# Nanobody side chains against a PilZ domain-containing protein

The target is a PilZ domain-containing protein from Pseudobdellovibrionaceae, and the sequence shown may be just one domain of it. The binding site lies mostly on β-strands and mixes aromatic, aliphatic and polar residues.

Target sequence: MAAQPQRPASVRRRFPRRIFRRGIGVLSAGKYFIATGCEIGEGGVSFTTDTSIRIGGLVVLSFQIPDGQFISVRAEVRNEAKNNEGHLNYGTAFETVSFERKREIRNFVTNRPESEI

Starting nanobody: QVQLQESGGGLVQPGGSLRLSCAASGDFSSMKIVGWYRQAPGHQRELVAVKPSFGIAVYTESVKGRFTISRDNARKMVYLQMNSLKPEDTAVYYCNANEGFGVIDPNSPYGYWGQGTQVTVSS

A model of the two together, with the target as the first chain:
Amino acid sequence: MAAQPQRPASVRRRFPRRIFRRGIGVLSAGKYFIATGCEIGEGGVSFTTDTSIRIGGLVVLSFQIPDGQFISVRAEVRNEAKNNEGHLNYGTAFETVSFERKREIRNFVTNRPESEI
Amino acid sequence: QVQLQESGGGLVQPGGSLRLSCAASGDFSSMKIVGWYRQAPGHQRELVAVKPSFGIAVYTESVKGRFTISRDNARKMVYLQMNSLKPEDTAVYYCNANEGFGVIDPNSPYGYWGQGTQVTVSS
């Protein structure tokens, strides 16, 4: 596994991601809870929670990029996995994000310090 | 522990505005999340607005852009500014505060609740 290059089938993401360990407010099916972020990229964010969420469902996510503005965005839940601690990990894809918010996320991702690699 | 008391409801014409207030007594500083919920006749209680201490408010889609939740820690108050009111906003409005544990589900109430205040929007 190249730290970067991989076999052909490894290219699943078009954009890089960065570790994002911030609280994420989740509004799902009329219920609200705080999840723990995992990774963020231009196209979406992942988080862990103990609350089951429907794959394919739409949620409203709210969070803040460090030193950035608070972001509220609609996202589709794309996948679920159980982590090593038994918590649920969800990947989501943003439905619509303004150009300015995409740029803030991209800047955060590209300014990743080496300590996070 | 906190006790919550809503006020500011009333009768208003479509397009009008109201500001709901929720006065807290007790340990309000321990409340990590505040919110407003409503229940119309024949309907289940639904989330209107939720504001965590460390983030921005989240609103149900039907009120986004018209309603604004706010919190004043010094006065121990939670507010809901309601603009451009519509007949479908008619409901009893409830204030909620909680310590931020678990899922906030309108149909399985968690945390501390007020008694409610009636908002009626009619022509």

Residues are numbered sequentially along each chain, not by an antibody scheme. Every structure and effect on binding described here is computed, not measured. Each candidate is built from and compared with the working design, the best one so far.

## Candidate 1: V50Y, I56W, I104Y

In the nanobody, Val50 (CDR2) and Ile104 (CDR3) lie against target Tyr32, with which Ile104 also shares a backbone hydrogen bond. Ile56 (CDR2) touches target Ser62 and Phe70. Making all three aromatic is predicted to weaken binding greatly. No reliable pose emerges; the rings may be too bulky, but none can be blamed individually.

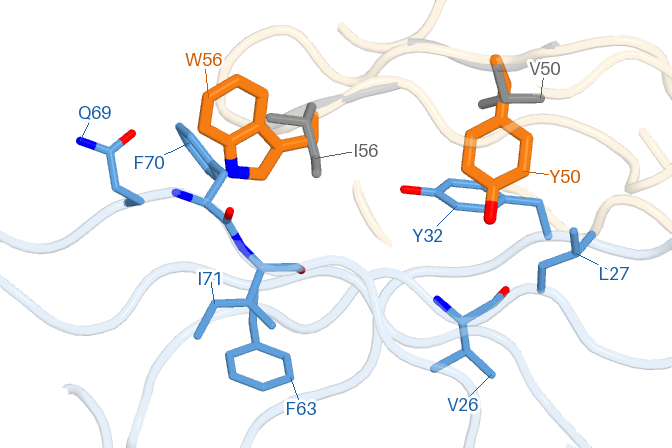
I56W and V50Y laid onto the earlier pose near target Tyr32 and Phe70, with old side chains gray, new ones orange and target residues blue. Only one of the repeated predictions is pictured each time, with dashes for its possible hydrogen bonds; the description keeps to bonds found in a majority of the models.

## Candidate 2: I33V

Ile33, in the binder's CDR1, rests on target Tyr32. Shortening it to valine is expected to hurt. The pose becomes uncertain, perhaps because the missing methyl group loosens this contact in the starting design.

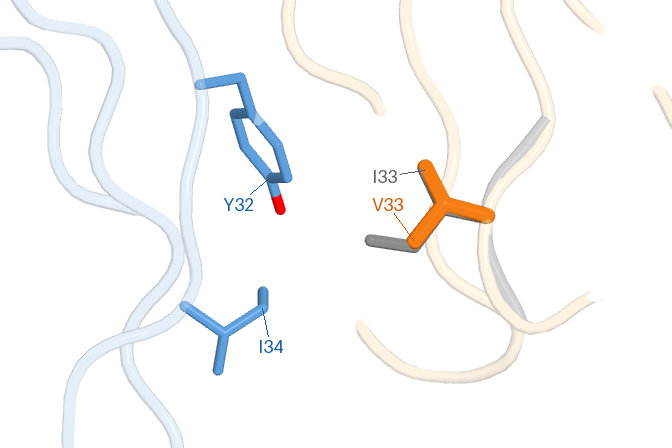
I33V laid onto the earlier pose, beside target Tyr32 and Ile34.

## Candidate 3: I56R

Arginine replaces binder Ile56, the neighbor of target Ser62 and Phe70. This is predicted to destabilize the complex severely. The binder finds no clear placement, and a long, charged side chain probably suits this largely nonpolar spot poorly.

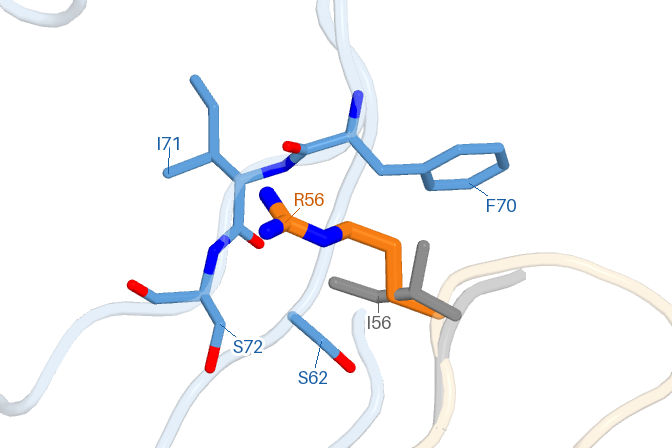
I56R laid onto the earlier pose, near target Ser62, Phe70, Ile71 and Ser72.

## Candidate 4: V58I, Y110F

The binder's Val58 (CDR2) touches target Leu27, Tyr32 and Val60, while its Tyr110 (CDR3) has no lasting contact. Together the changes are predicted to weaken binding. Without a dependable pose, the added methyl and the lost hydroxyl cannot be judged separately. The starting nanobody remains the working design.

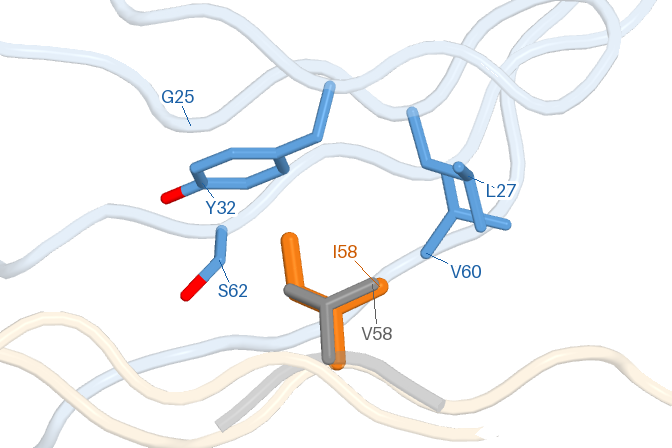
V58I among target Leu27, Tyr32, Val60 and Ser62.

## Candidate 5: I33V, G55T, I56L

On the binder, Ile33 meets target Tyr32, Gly55 (CDR2) only grazes Phe70, and Ile56 contacts Ser62 and Phe70. The combination is predicted to strengthen binding and becomes the working design.

Thr55 now sits against target Ser62 and Phe63 and hydrogen-bonds to the Phe63 backbone. Leu56 lies along Phe70, Ile71 and Ser72, its backbone bonding to Ser62. Val33 reaches both Tyr32 and Ile34. Binder Pro52 also gains Tyr32, and Phe54 gains Gly23 and Ile24. CDR2 appears better seated, which may explain why Val33, unfavorable alone, is accommodated here.

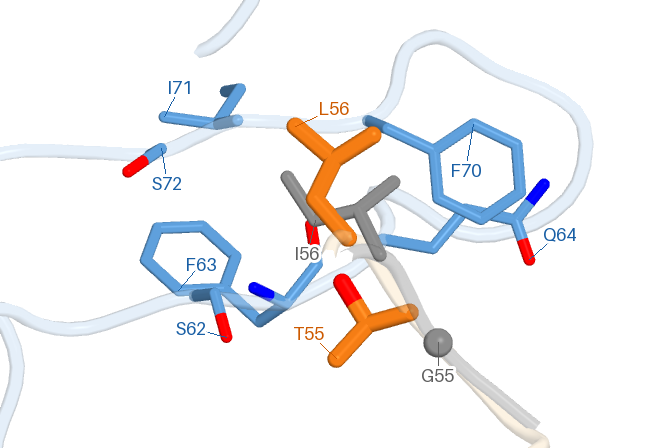
G55T and I56L beside target Ser62, Phe63, Phe70, Ile71 and Ser72.

## Candidate 6: T55G

Binder Thr55, with its contacts to target Ser62 and Phe63, returns to glycine. A large loss follows: the change is predicted to weaken binding sharply, and the pose is unresolved. This isolates threonine's importance in the working design. It likely supplies both a hydrogen bond and a loop stiffer than glycine allows.

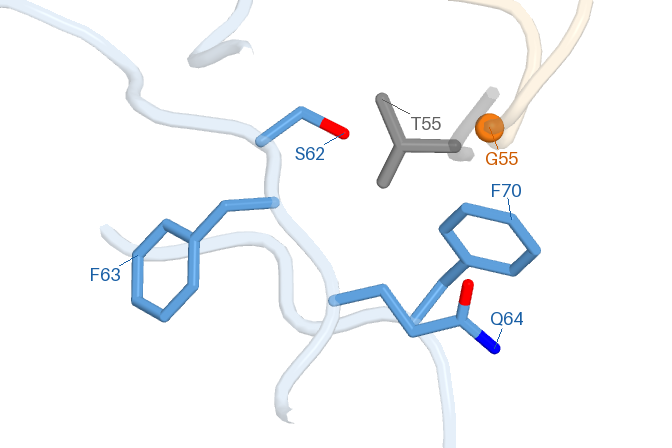
T55G near target Ser62, Phe63, Gln64 and Phe70.

## Candidate 7: F101K, G111N

Neither Phe101 nor Gly111, both in the binder's CDR3, has a persistent target contact. The pair of changes is predicted to stabilize the complex, and both are kept. Lys101 and Asn111 also stay clear of the target, and binder Asp105 loses its packing against target Lys31. The contacts do not explain the gain.

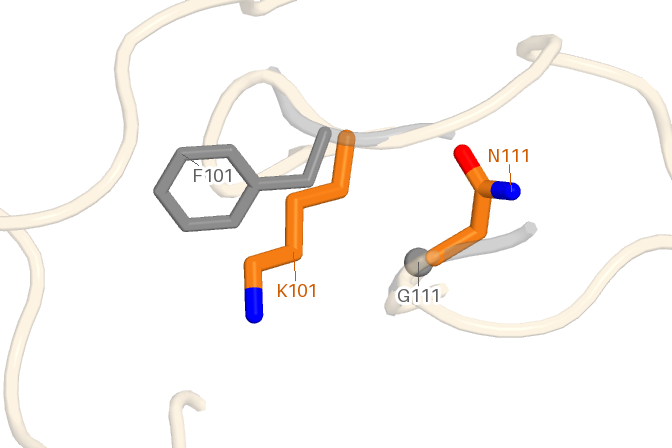
F101K and G111N, with no target residue close enough to draw.

## Candidate 8: V33I, T55G, L56I

Three binder positions revert to their starting residues. Beforehand, Val33 touches target Tyr32 and Ile34, Thr55 holds Ser62 and Phe63, and Leu56 meets Phe70 and Ile71. The reversal is expected to hurt.

Ile33 keeps both partners and Ile56 touches Phe70 and Ser72, but Gly55 only brushes Phe70. Binder Pro52 leaves Tyr32, and Phe54 leaves Gly23 and Ile24. These are the contacts gained in candidate 5, suggesting that the trio positions CDR2 as a whole.

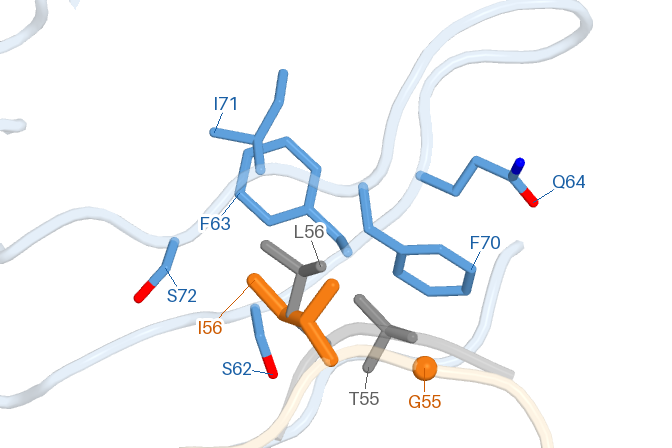
L56I and T55G near target Ser62, Phe63, Phe70 and Ser72.

## Candidate 9: T55G, G102Y

Binder Thr55 bonds to target Phe63, and Gly102 (CDR3) skims Tyr32 and Phe33. Changing both is predicted to destabilize the complex greatly. The pose shifts, leaving Gly55 and Tyr102 with marginal contacts to Phe70 and Phe33, respectively. Binder Phe54 loses Ile24, and Val103 loses Lys31 and Thr51. Removing threonine could account for this, so tyrosine's share is unclear.

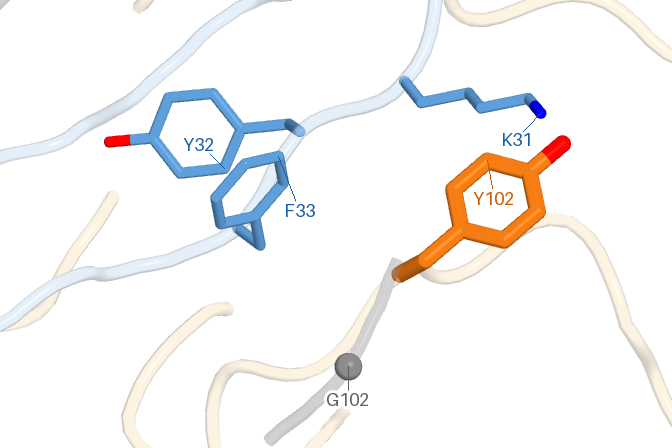
G102Y near target Lys31, Tyr32 and Phe33, with the old binder laid onto the new pose.

## Candidate 10: P52F, V103L

The binder's Pro52 (CDR2) leans on target Tyr32, and its Val103 (CDR3) on Lys31 and Thr51. Enlarging both is expected to hurt badly. No convincing pose remains. Crowding or the loss of proline's backbone constraint could be responsible.

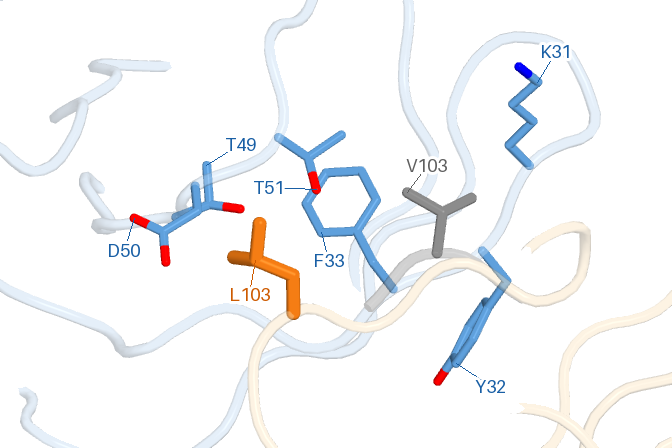
V103L laid onto the earlier pose, near target Lys31, Phe33 and Thr51.

## Candidate 11: T55D

Aspartate takes the place of binder Thr55, which touches target Ser62 and bonds to the Phe63 backbone. Binding is predicted to weaken greatly, with no settled pose. Polarity alone seems insufficient: like glycine, aspartate lacks threonine's hydroxyl and branched shape, and its charge would be costly to bury.

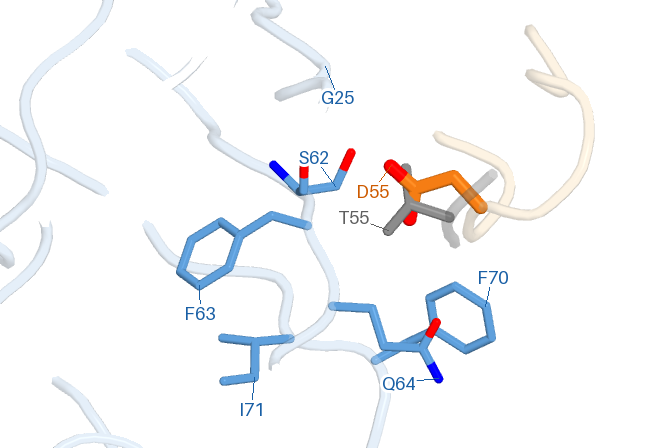
T55D beside target Ser62, Phe63, Gln64 and Phe70.

## Candidate 12: F54L, L56I, G102E

Binder Phe54 (CDR2) covers target Gly23, Ile24 and Ile34, Leu56 touches Phe70 and Ile71, and Gly102 lightly meets Tyr32 and Phe33. The three changes are predicted to destabilize the complex markedly. The pose is undefined, so the lost ring, the moved branch and the new charge all remain suspects.

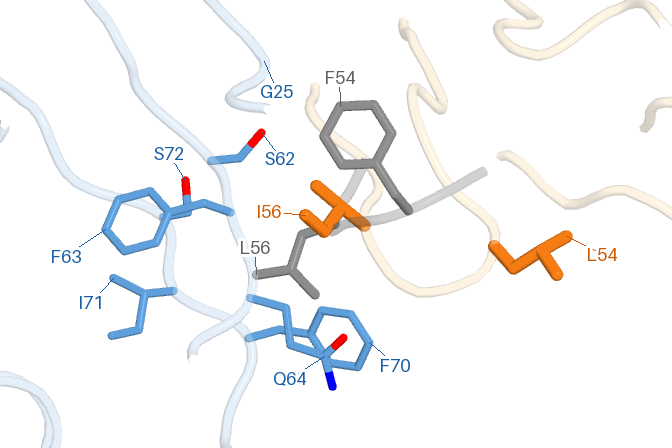
F54L and L56I laid onto the earlier pose, near target Gly25, Ser62, Phe70 and Ile71.

## Candidate 13: T55G, V58F

In the working design, Thr55 contacts target Ser62 and Phe63, and Val58 contacts Leu27. This pairing is expected to hurt. Phe58 reaches both Leu27 and Val60, while Gly55 has only a glancing contact with Phe70. The added nonpolar contact apparently cannot make up for losing threonine.

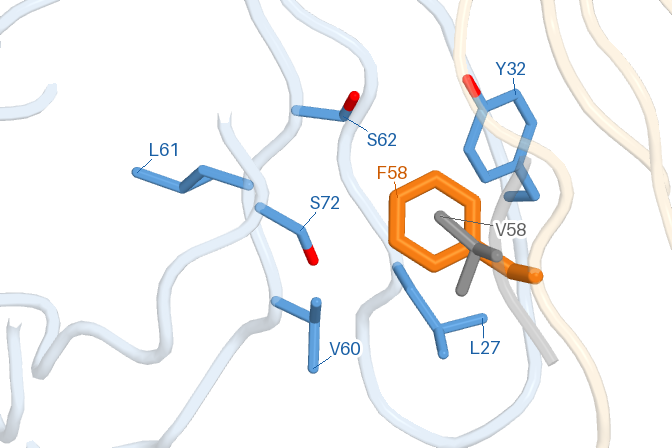
V58F near target Leu27, Tyr32 and Val60.

## Candidate 14: F54M

Binder Phe54, spread over target Gly23, Ile24 and Ile34, becomes methionine. The change is predicted to weaken binding. Met54 holds no stable contact, and binder Val33 and Pro52 lose theirs. In exchange, binder Ser53 meets target Phe70 and Gly102 forms a backbone hydrogen bond with Ile34. A flexible chain probably braces this patch less well than a flat ring.

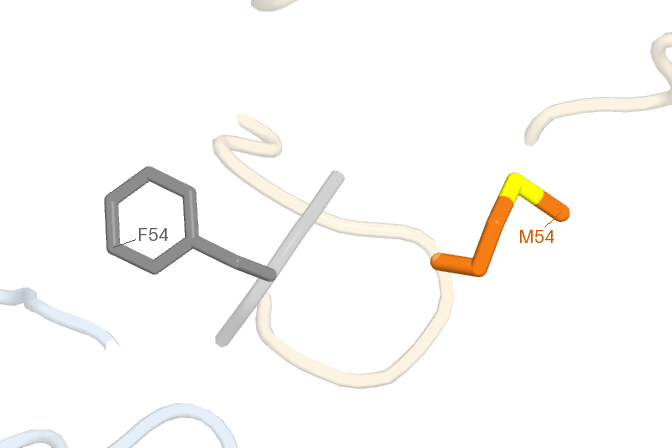
F54M with the old binder laid onto the new pose and no target residue close enough to draw.

## Candidate 15: V58I, D105N

The binder's Val58 touches target Leu27, and its Asp105 (CDR3), originally salt-bridged to Lys31, now just grazes that residue. The two changes are predicted to destabilize the complex. Yet Ile58 contacts Leu27, Tyr32, Val60 and Ser62, and binder Thr55 gains a hydrogen bond to Ser62. Asn105 drops out of contact. Lost charge attraction may outweigh the extra packing, though V58I also featured in candidate 4 and is not cleared.

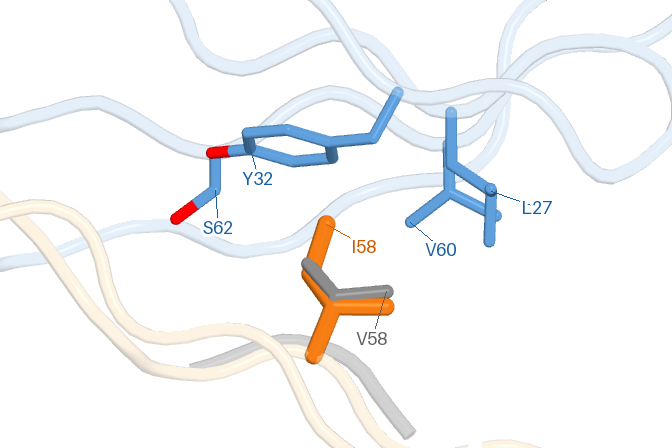
V58I beside target Leu27, Tyr32, Val60 and Ser62.

## Candidate 16: E99P

Glu99, in the binder's CDR3, makes no sustained target contact. Proline here is expected to help, and it joins the working design. Pro99 is equally detached, and binder Val58 loses target Leu27. Contacts offer no explanation, though proline may hold the loop in a useful shape.

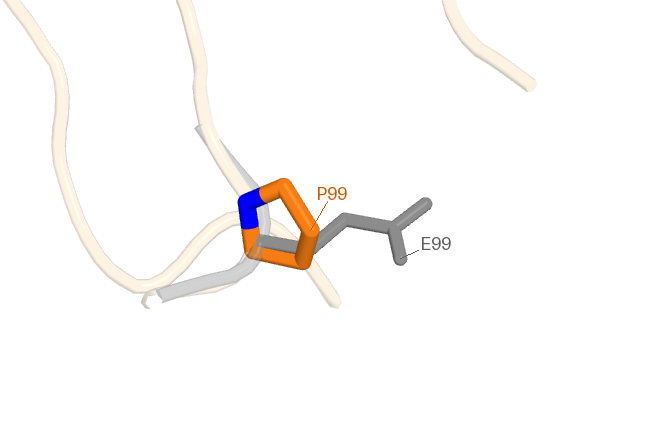
E99P, with no target residue close enough to draw.

## Candidate 17: V33L, V50S

Binder Val33 touches target Tyr32 and Ile34, and Val50 also rests on Tyr32. Replacing both is predicted to weaken binding drastically. No trustworthy pose is found. A differently branched residue and a small polar one may disrupt the nonpolar cradle around Tyr32, but their effects are not separated.

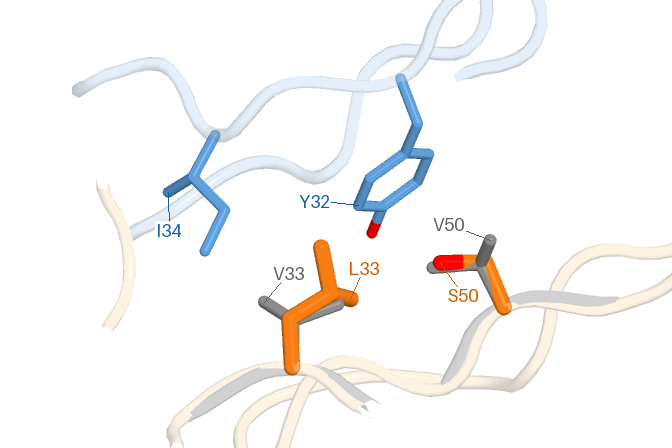
V33L and V50S laid onto the earlier pose, beside target Tyr32 and Ile34.

## The final design

Candidate 16 is the best overall, carrying I33V, G55T, I56L, E99P, F101K and G111N. It is predicted to bind much more strongly than the starting nanobody, although its modelled interface is only moderately certain.

Final sequence: QVQLQESGGGLVQPGGSLRLSCAASGDFSSMKVVGWYRQAPGHQRELVAVKPSFTLAVYTESVKGRFTISRDNARKMVYLQMNSLKPEDTAVYYCNANPGKGVIDPNSPYNYWGQGTQVTVSS

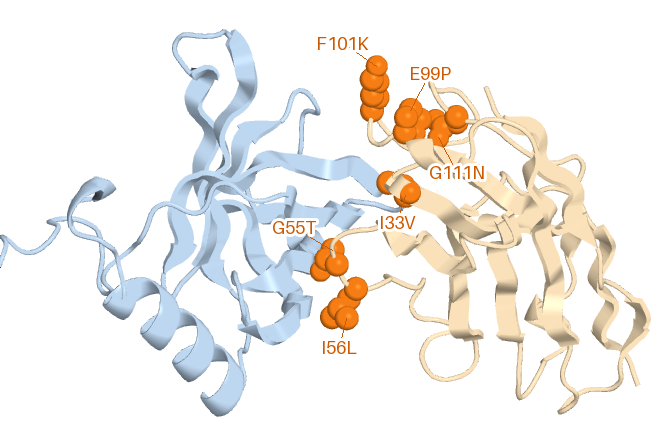
The final complex, with the target pale blue, the binder pale orange and side chains that differ from the start as orange spheres.

## What this target wants

The predictions favor a compact nonpolar cradle for target Tyr32, formed by binder Val33, Val50, Pro52, Val58 and Ile104. In CDR2 they favor an aromatic Phe54 over target Gly23, Ile24 and Ile34, a hydrogen-bonding Thr55 at the Phe63 backbone, and an aliphatic Leu56 along Phe70 to Ser72. Single changes support Phe54 and Thr55 most directly.

In CDR3, the favored arrangement has Ile104 backbone-bonded to target Tyr32, Val103 against Lys31 and Thr51, and acidic Asp105, which again forms a salt bridge with Lys31 in the final model. Pro99 and the Lys101–Asn111 pair are favored without direct contact.

The predictions argue against methionine at binder position 54, glycine or aspartate at 55, and arginine at 56. Larger side chains around target Tyr32 also fare poorly, though they appear only in combinations.